# Fitting a minibinder to a Polaribacter DUF485 protein

This site on the DUF485 domain-containing protein from Polaribacter poses a mixed chemical problem. Its helices display aromatic and aliphatic side chains alongside charged and polar ones, and a binder must accommodate both.

Target sequence: MNPTEKQQQKNDSIIKYWETKRGNRVKYAILQSLYFAIPFSIVFQAIESLQGFLTLNFAFKFLTIFSVYFLLTYYVSYNIYEKKYQKLKKQD

Starting binder, 65 residues: SPLVPAGHAAALEVARKGVNAVKANPELSEKEAKELYFLTMGIATFTAVVVEFIVVLKNDDDDNN

Computed backbone of the complex, before any changes:
């Protein structure tokens, strides 16, 4: 696959993906944060300690991961995807 | 979603490196080991988000060479 065709496939994937997400910023940020924080907090807690799942430390891990990811997704990721989407739509 | 898995993979790799670093230092107290695990968690989460941004920005910069 030549570079131009590879780039068009990437651009088409971004457009198709973002069109389904761009309508609701809060929903996008919550779902992306859950999609990462739930599996990652579980895996990280399992690597550290299986007994720790029943402690407040696990709840703090999840809340920390979720909060950081949510804020970055809500304030930064959404804007980056929207800017890229508008640029790609203009070039279409 | 094709850009999200790269961030997740990067976070898991940071987590593995952090756990291995703690295991390589058996002289660490329980408190010190816990603090390093929390630090690893923070770095891994930040890394996941940064990798997602880099991939999105690099797609923009990878226009026709």
């Amino acid at each position: 696959m030549n570079p131009t065709e590879k780039q068009q496939q990437k651009n088409d994937s971004i457009i198709k993906y973002w069109e389904t997400k761009r309508g609701n910023r809060v929903k996008y940020a919550i779902l992306q944060s859950l999609y990462f924080a739930i599996p990652f907090s579980i895996v990280f807690q399992a690597i550290e300690s299986l007994q720790g799942f029943l402690t407040l430390n696990f709840a703090f891990k999840f809340l920390t991961i979720f909060s950081v990811y949510f804020l970055l997704t809500y304030y930064v990721s959404y804007n980056i995807y929207e800017k890229k989407y508008q640029k790609l739509k203009k070039q279409d | 979603s094709p850009l999200v898995p790269a961030g997740h993979a990067a976070a898991l790799e940071v987590a593995r490196k952090g756990v291995n670093a703690v295991k390589a230092n058996p002289e660490l107290s329980e408190k010190e080991a816990k603090e390093l695990y929390f630090l690893t968690m923070g770095i891994a989460t930040f890394t996941a988000v940064v990798v997602e941004f880099i991939v999105v920005l690099k797609n923009d910069d990878d226009d026709n060479n």

All structures and outcomes here are computed, and none has been tested experimentally. Each variant makes one or more swaps in the baseline, the best binder so far, and is compared with it.

## Arginine 16 to isoleucine

Binder Arg16, in helix 1, has no assignable contacts because the starting design cannot be placed reliably. Would isoleucine make the complex more or less stable?

Result: About equally stable, by prediction. The placement remains uncertain, and Arg16 stays.

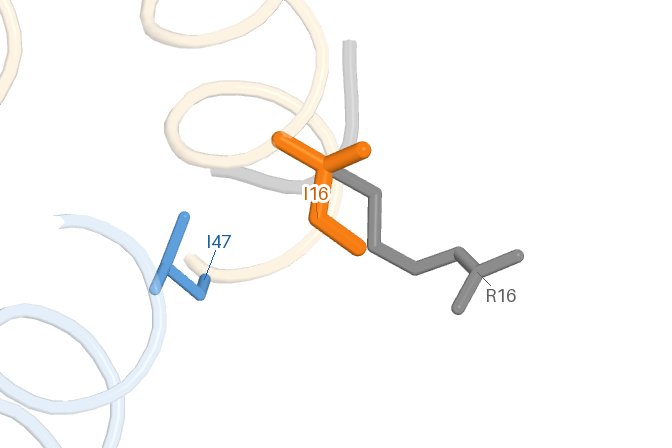
Arginine 16 to isoleucine near target Ile47, with the old side chain gray, the new one orange and the target blue. In every panel, a dashed line is a polar contact in that particular model; a bond that most other predictions lack is treated as absent in the text.

## Leucine 12 to tyrosine

Binder Leu12, also in helix 1, likewise has no defined partners. Does tyrosine leave binding unchanged?

Result: No, predicted binding goes up. The binder now docks convincingly, with Tyr12 against target Phe40 and Val43 and hydrogen-bonded to the Phe40 backbone. A ring with a polar tip probably helps fix its position. Tyr12 joins the baseline.

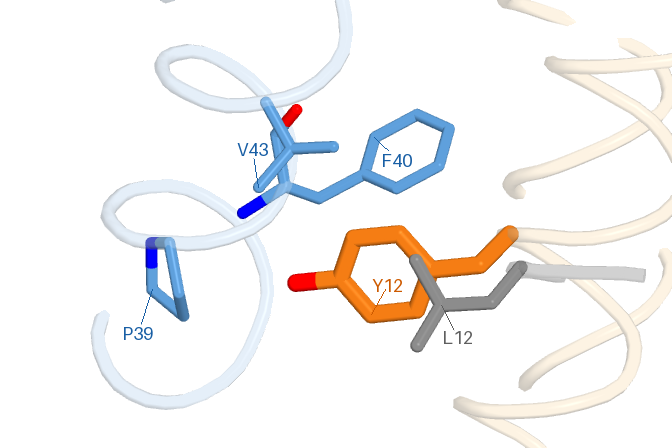
Leucine 12 to tyrosine, with target Pro39, Phe40 and Val43.

## Asparagine 59 to aspartate

Binder loop residue Asn59 touches target Lys10 and Ile14 and hydrogen-bonds to Asn11, with a backbone hydrogen bond to Gln7. Is aspartate tolerated without loss of affinity?

Result: Yes, modelled affinity is about unchanged. Asp59 forms a salt bridge with target Lys10, and binder Glu52 meets target Tyr81, perhaps offsetting the lost contacts. Asn59 stays.

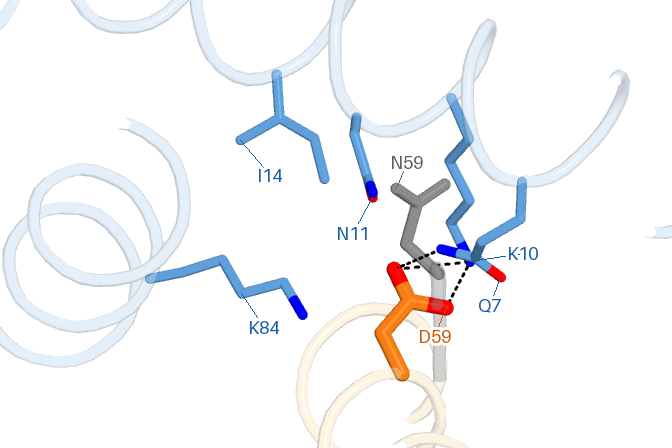
Asparagine 59 to aspartate, with target Gln7, Lys10, Asn11 and Ile14.

## Proline 2 to glutamate and asparagine 59 to aspartate

Binder Pro2, in helix 1, has no lasting target contact, while Asn59 meets the target's N-terminal region. Should this pair enter affinity maturation?

Result: No; it seems to undermine predicted binding. Asp59 only grazes the target, and binder Asp60 loses its salt bridge to target Lys87. Since Asp59 alone is neutral, Glu2 or the combination is probably responsible.

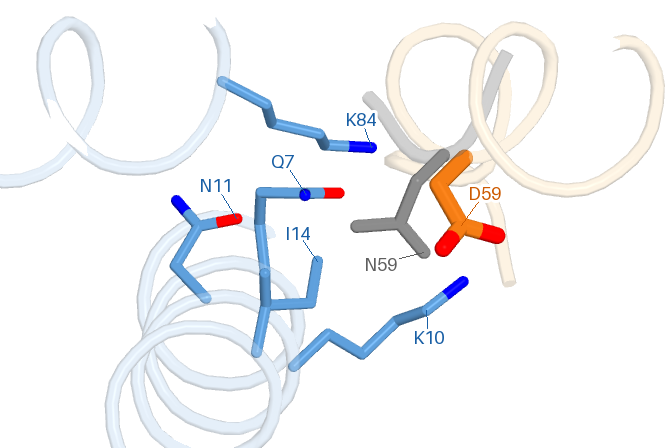
Asparagine 59 to aspartate, with target Gln7, Lys10, Ile14 and Lys84.

## Tyrosine 12 to methionine and asparagine 65 to methionine

Binder Tyr12 engages target Phe40 and Val43, while the binder's last residue, Asn65, has no regular partner. In what direction, if any, would two methionines move binding?

Result: Downward, in the prediction, and the docking becomes uncertain. Losing tyrosine's ring and hydrogen bond is a plausible cause, though neither swap is tested alone. Both are dropped.

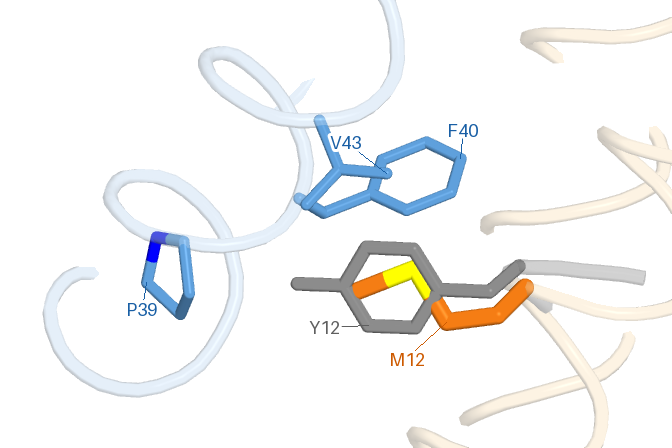
Tyrosine 12 to methionine, with target Pro39, Phe40 and Val43.

## Phenylalanine 53 to tyrosine

Binder Phe53, in helix 2, rests against target Val76, Ser77 and Ile80. Would tyrosine make the complex more or less stable?

Result: About equally stable, as computed. Tyr53 retains only target Ile80, and binder Lys23 releases target Glu48. The contacts do not explain why these losses cost so little. Phe53 stays.

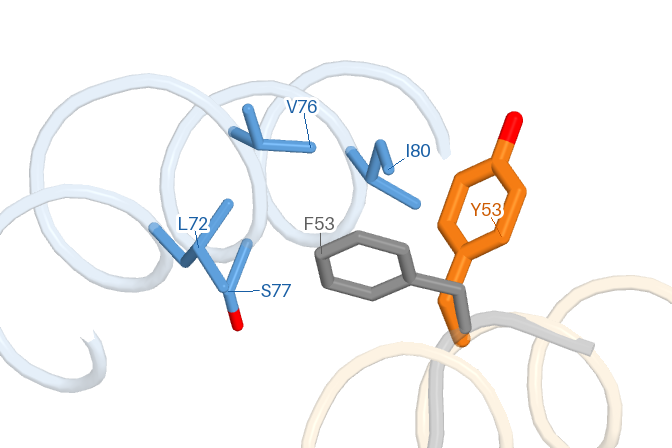
Phenylalanine 53 to tyrosine, with target Val76, Ser77 and Ile80.

## Threonine 45 to phenylalanine

Binder Thr45, in helix 2, sits among target Phe36, Val68 and Tyr69. Does phenylalanine leave binding unchanged?

Result: No, predicted binding falls sharply, and no reliable arrangement remains. Although the surroundings are hydrophobic, they probably lack room for a ring. Thr45 stays.

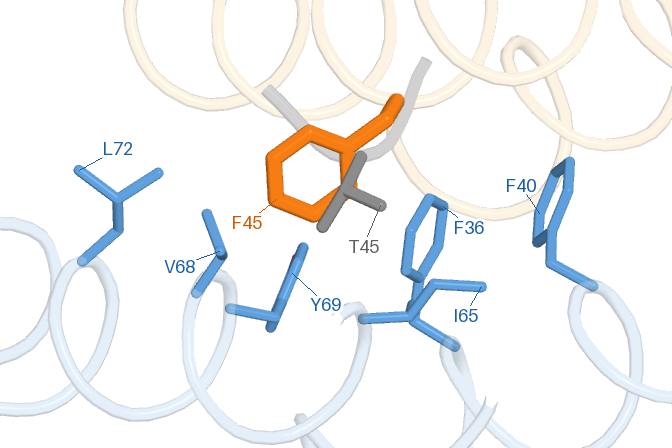
Threonine 45 to phenylalanine, with target Phe36, Val68 and Tyr69.

## Aspartate 61 to serine

Binder loop residue Asp61 just brushes target Gln7. Is serine tolerated without loss of affinity?

Result: Yes, expected affinity is about the same. Ser61 has no persistent partner, while binder Ser1 gains contact with target Tyr17. Position 61 seems peripheral, and the baseline stands.

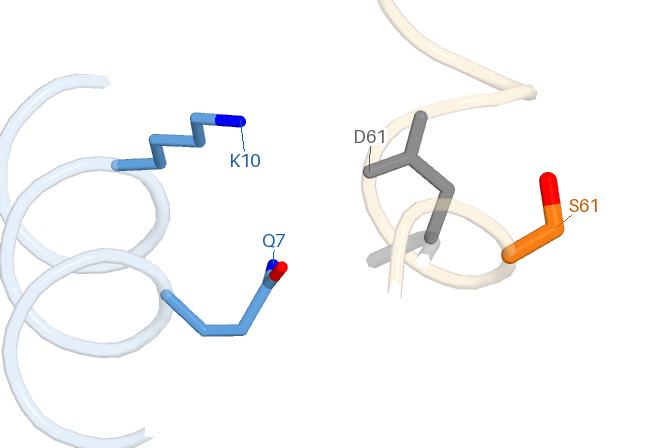
Aspartate 61 to serine, with target Gln7 and Lys10.

## Threonine 45 to tryptophan and valine 56 to tyrosine

In binder helix 2, Thr45 contacts target Phe36, Val68 and Tyr69, and Val56 contacts target Tyr81. Should these swaps enter affinity maturation?

Result: No; they seem to undermine predicted binding severely, leaving the docking unresolved. Crowding at position 45 would fit the phenylalanine result, but Tyr56 may contribute too.

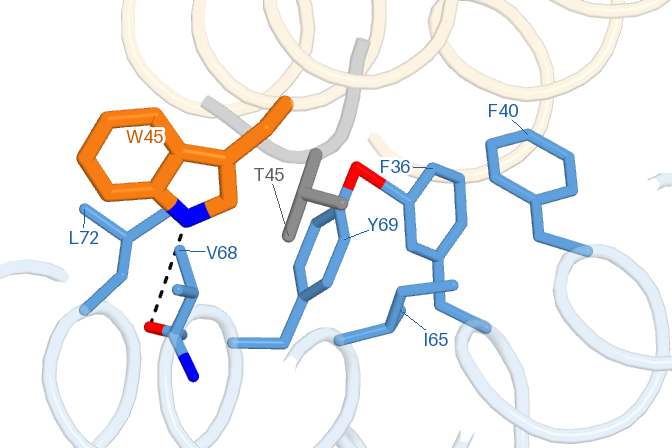
Threonine 45 to tryptophan, with target Phe36, Val68 and Tyr69.

## Alanine 48 to methionine

Binder Ala48, in helix 2, lies against target Phe36. In what direction, if any, would methionine move binding?

Result: Downward, as modelled, with no dependable placement. The longer side chain may hold the helices apart where a methyl group lets them meet. Ala48 stays.

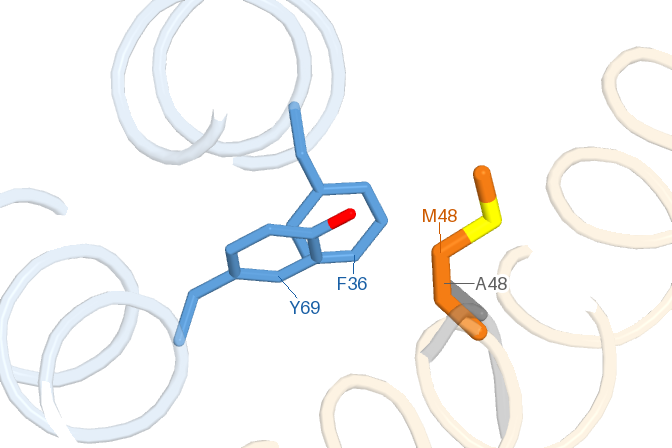
Alanine 48 to methionine, with target Phe36 and Tyr69.

## Phenylalanine 46 to isoleucine and phenylalanine 53 to valine

In binder helix 2, Phe46 touches target Leu72, and Phe53 touches target Val76, Ser77 and Ile80. Would these swaps make the complex more or less stable?

Result: Far more stable, by prediction. Ile46 keeps target Leu72, and Val53 keeps target Ser77 and Ile80. Binder His8 gains a hydrogen bond to target Tyr69, while binder Ser1 and Thr45 reach target Tyr17 and Ile65, respectively. Binder Lys23 loses its hydrogen bond to target Glu48, and binder Thr40 leaves target Phe44.

Smaller, branched side chains may let the helices seat better, though neither swap can be credited alone. Both join the baseline.

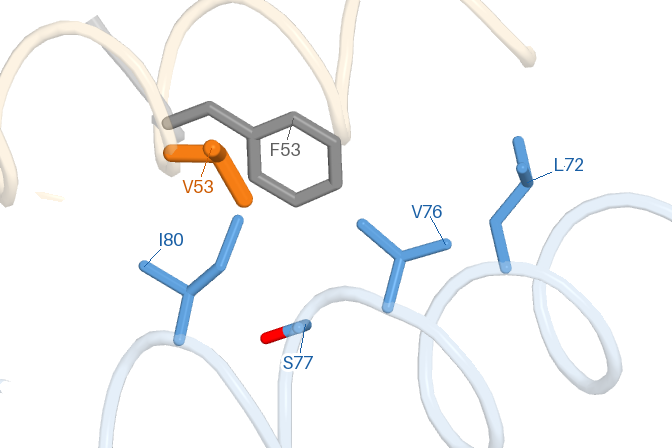
Phenylalanine 53 to valine, with target Val76, Ser77 and Ile80.

## Alanine 11 to glutamine

Binder Ala11, in helix 1, contacts target Phe36. Does glutamine leave binding unchanged?

Result: No, computed binding drops steeply, and the binder's position becomes unclear. Either bulk or polarity could be unwelcome beside this ring. Ala11 stays.

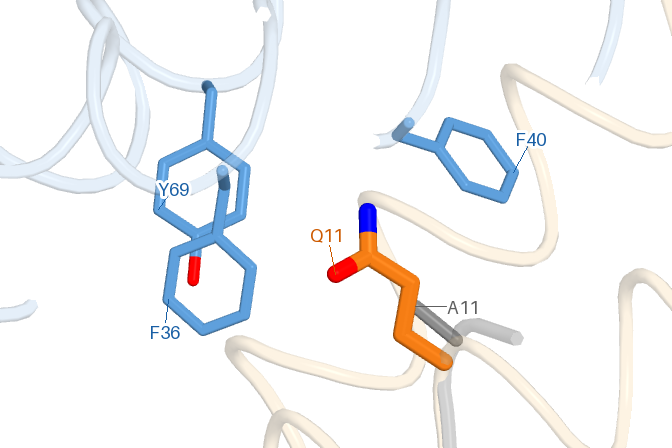
Alanine 11 to glutamine, with target Phe36, Phe40 and Tyr69.

## Alanine 11 to leucine

This swap puts a larger nonpolar group where binder Ala11 meets target Phe36. Is leucine tolerated without loss of affinity?

Result: No, much of the predicted affinity is lost, again without trustworthy docking. Polar and nonpolar replacements both fare badly, which suggests a size limit. Ala11 stays.

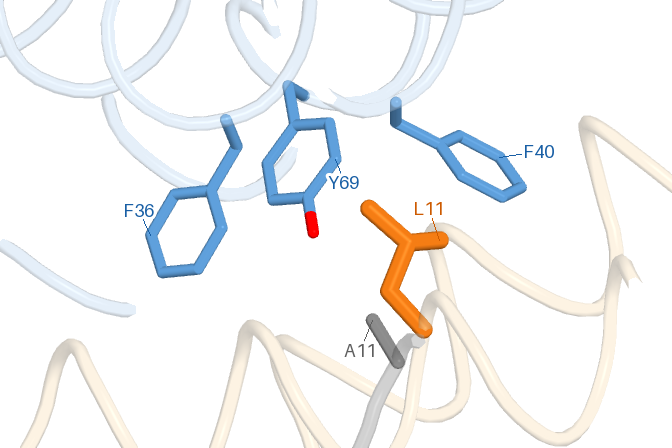
Alanine 11 to leucine, with target Phe36, Phe40 and Tyr69.

## Leucine 3 to alanine

Binder Leu3, early in helix 1, skims target Ile14 and Tyr81. Should alanine enter affinity maturation?

Result: Yes; it seems to boost predicted binding and joins the baseline. Ala3 only brushes target Tyr81. Binder Tyr12, Phe38 and Met41 gain target Phe44, Lys61 and Phe40, respectively. Meanwhile Met41 leaves target Lys61 and Thr64, and binder Val19 leaves target Ile47. Trimming an underused side chain may let the interface resettle.

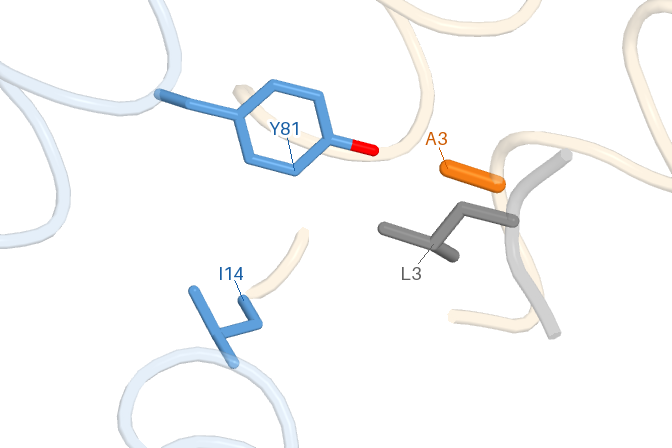
Leucine 3 to alanine, with target Ile14 and Tyr81.

## Serine 1 to proline

Ser1, at the binder's tip, touches target Tyr17 and hydrogen-bonds to target Tyr81. In what direction, if any, would proline move binding?

Result: Downward, by prediction. Pro1 keeps the Tyr17 contact but loses the hydrogen bond, plausibly because it lacks serine's hydroxyl. Ser1 stays.

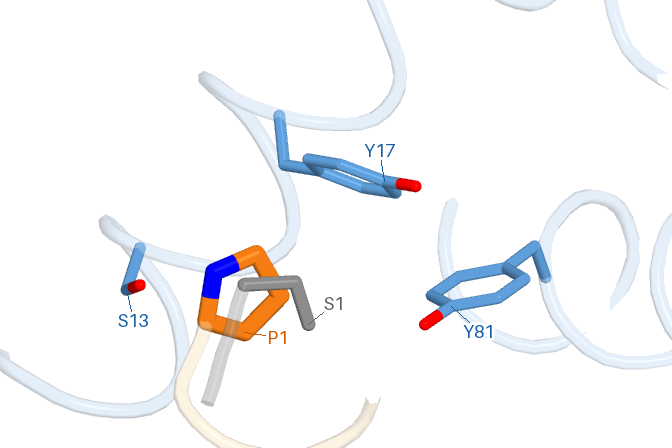
Serine 1 to proline, with target Ser13, Tyr17 and Tyr81.

## Glycine 42 to leucine

Binder Gly42, in helix 2, makes no consistent target contact. Would leucine make the complex more or less stable?

Result: More stable, as modelled, so Leu42 is kept. It only grazes target Thr64 and Val68. Binder Val19 and Lys23 regain target Ile47 and Glu48, respectively, while the contacts gained with Ala3 disappear. Leucine favors helices more than glycine does, so it may act by steadying helix 2.

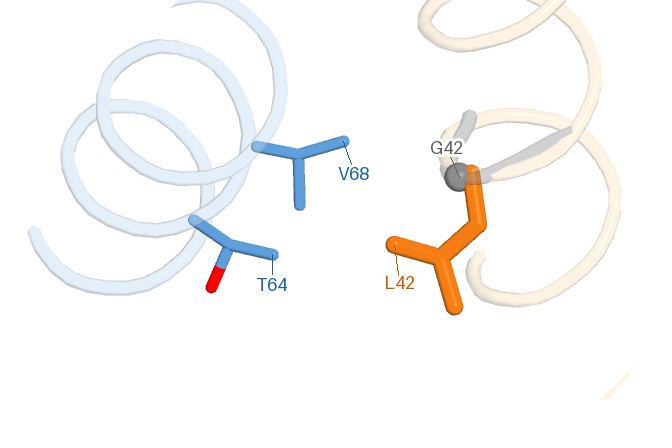
Glycine 42 to leucine, with target Thr64 and Val68.

## What this target wants from a binder

The best design carries Ala3, Tyr12, Leu42, Ile46 and Val53. It has a confidently modelled interface and is predicted to bind far better than the start.

Final sequence: SPAVPAGHAAAYEVARKGVNAVKANPELSEKEAKELYFLTMLIATITAVVVEVIVVLKNDDDDNN

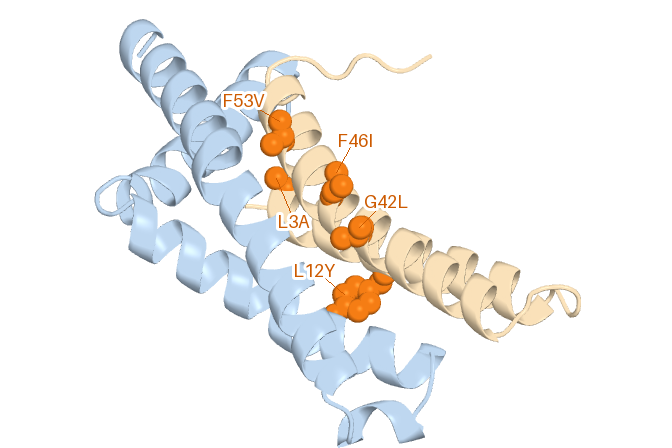
The final complex, with the target pale blue, the binder pale orange and side chains that differ from the start as orange spheres.

The predictions favor a close-fitting, largely hydrophobic face. On binder helix 1, that means tyrosine at 12, offering a ring and a hydrogen bond to target Phe40, and alanine at 11 against target Phe36. On helix 2, it means compact Thr45 and Ala48 beside target Phe36 and Tyr69. Branched Ile46 and Val53, facing target Leu72 and Ile80, are preferred as a pair over phenylalanines. Alanine at 3 and leucine at 42 help despite little direct contact.

Polar contacts complete the modelled interface. Binder His8 hydrogen-bonds to target Tyr69, binder Lys23 to the target backbone at Ile47 and Glu48, binder Glu52 to target Tyr81, and binder Asn59 to target Gln7, Asn11 and Lys84.

The predictions disfavor proline at binder position 1 and, above all, extra bulk at positions 11, 45 and 48. Around target Phe36, even a hydrophobic side chain apparently has to be small to fit.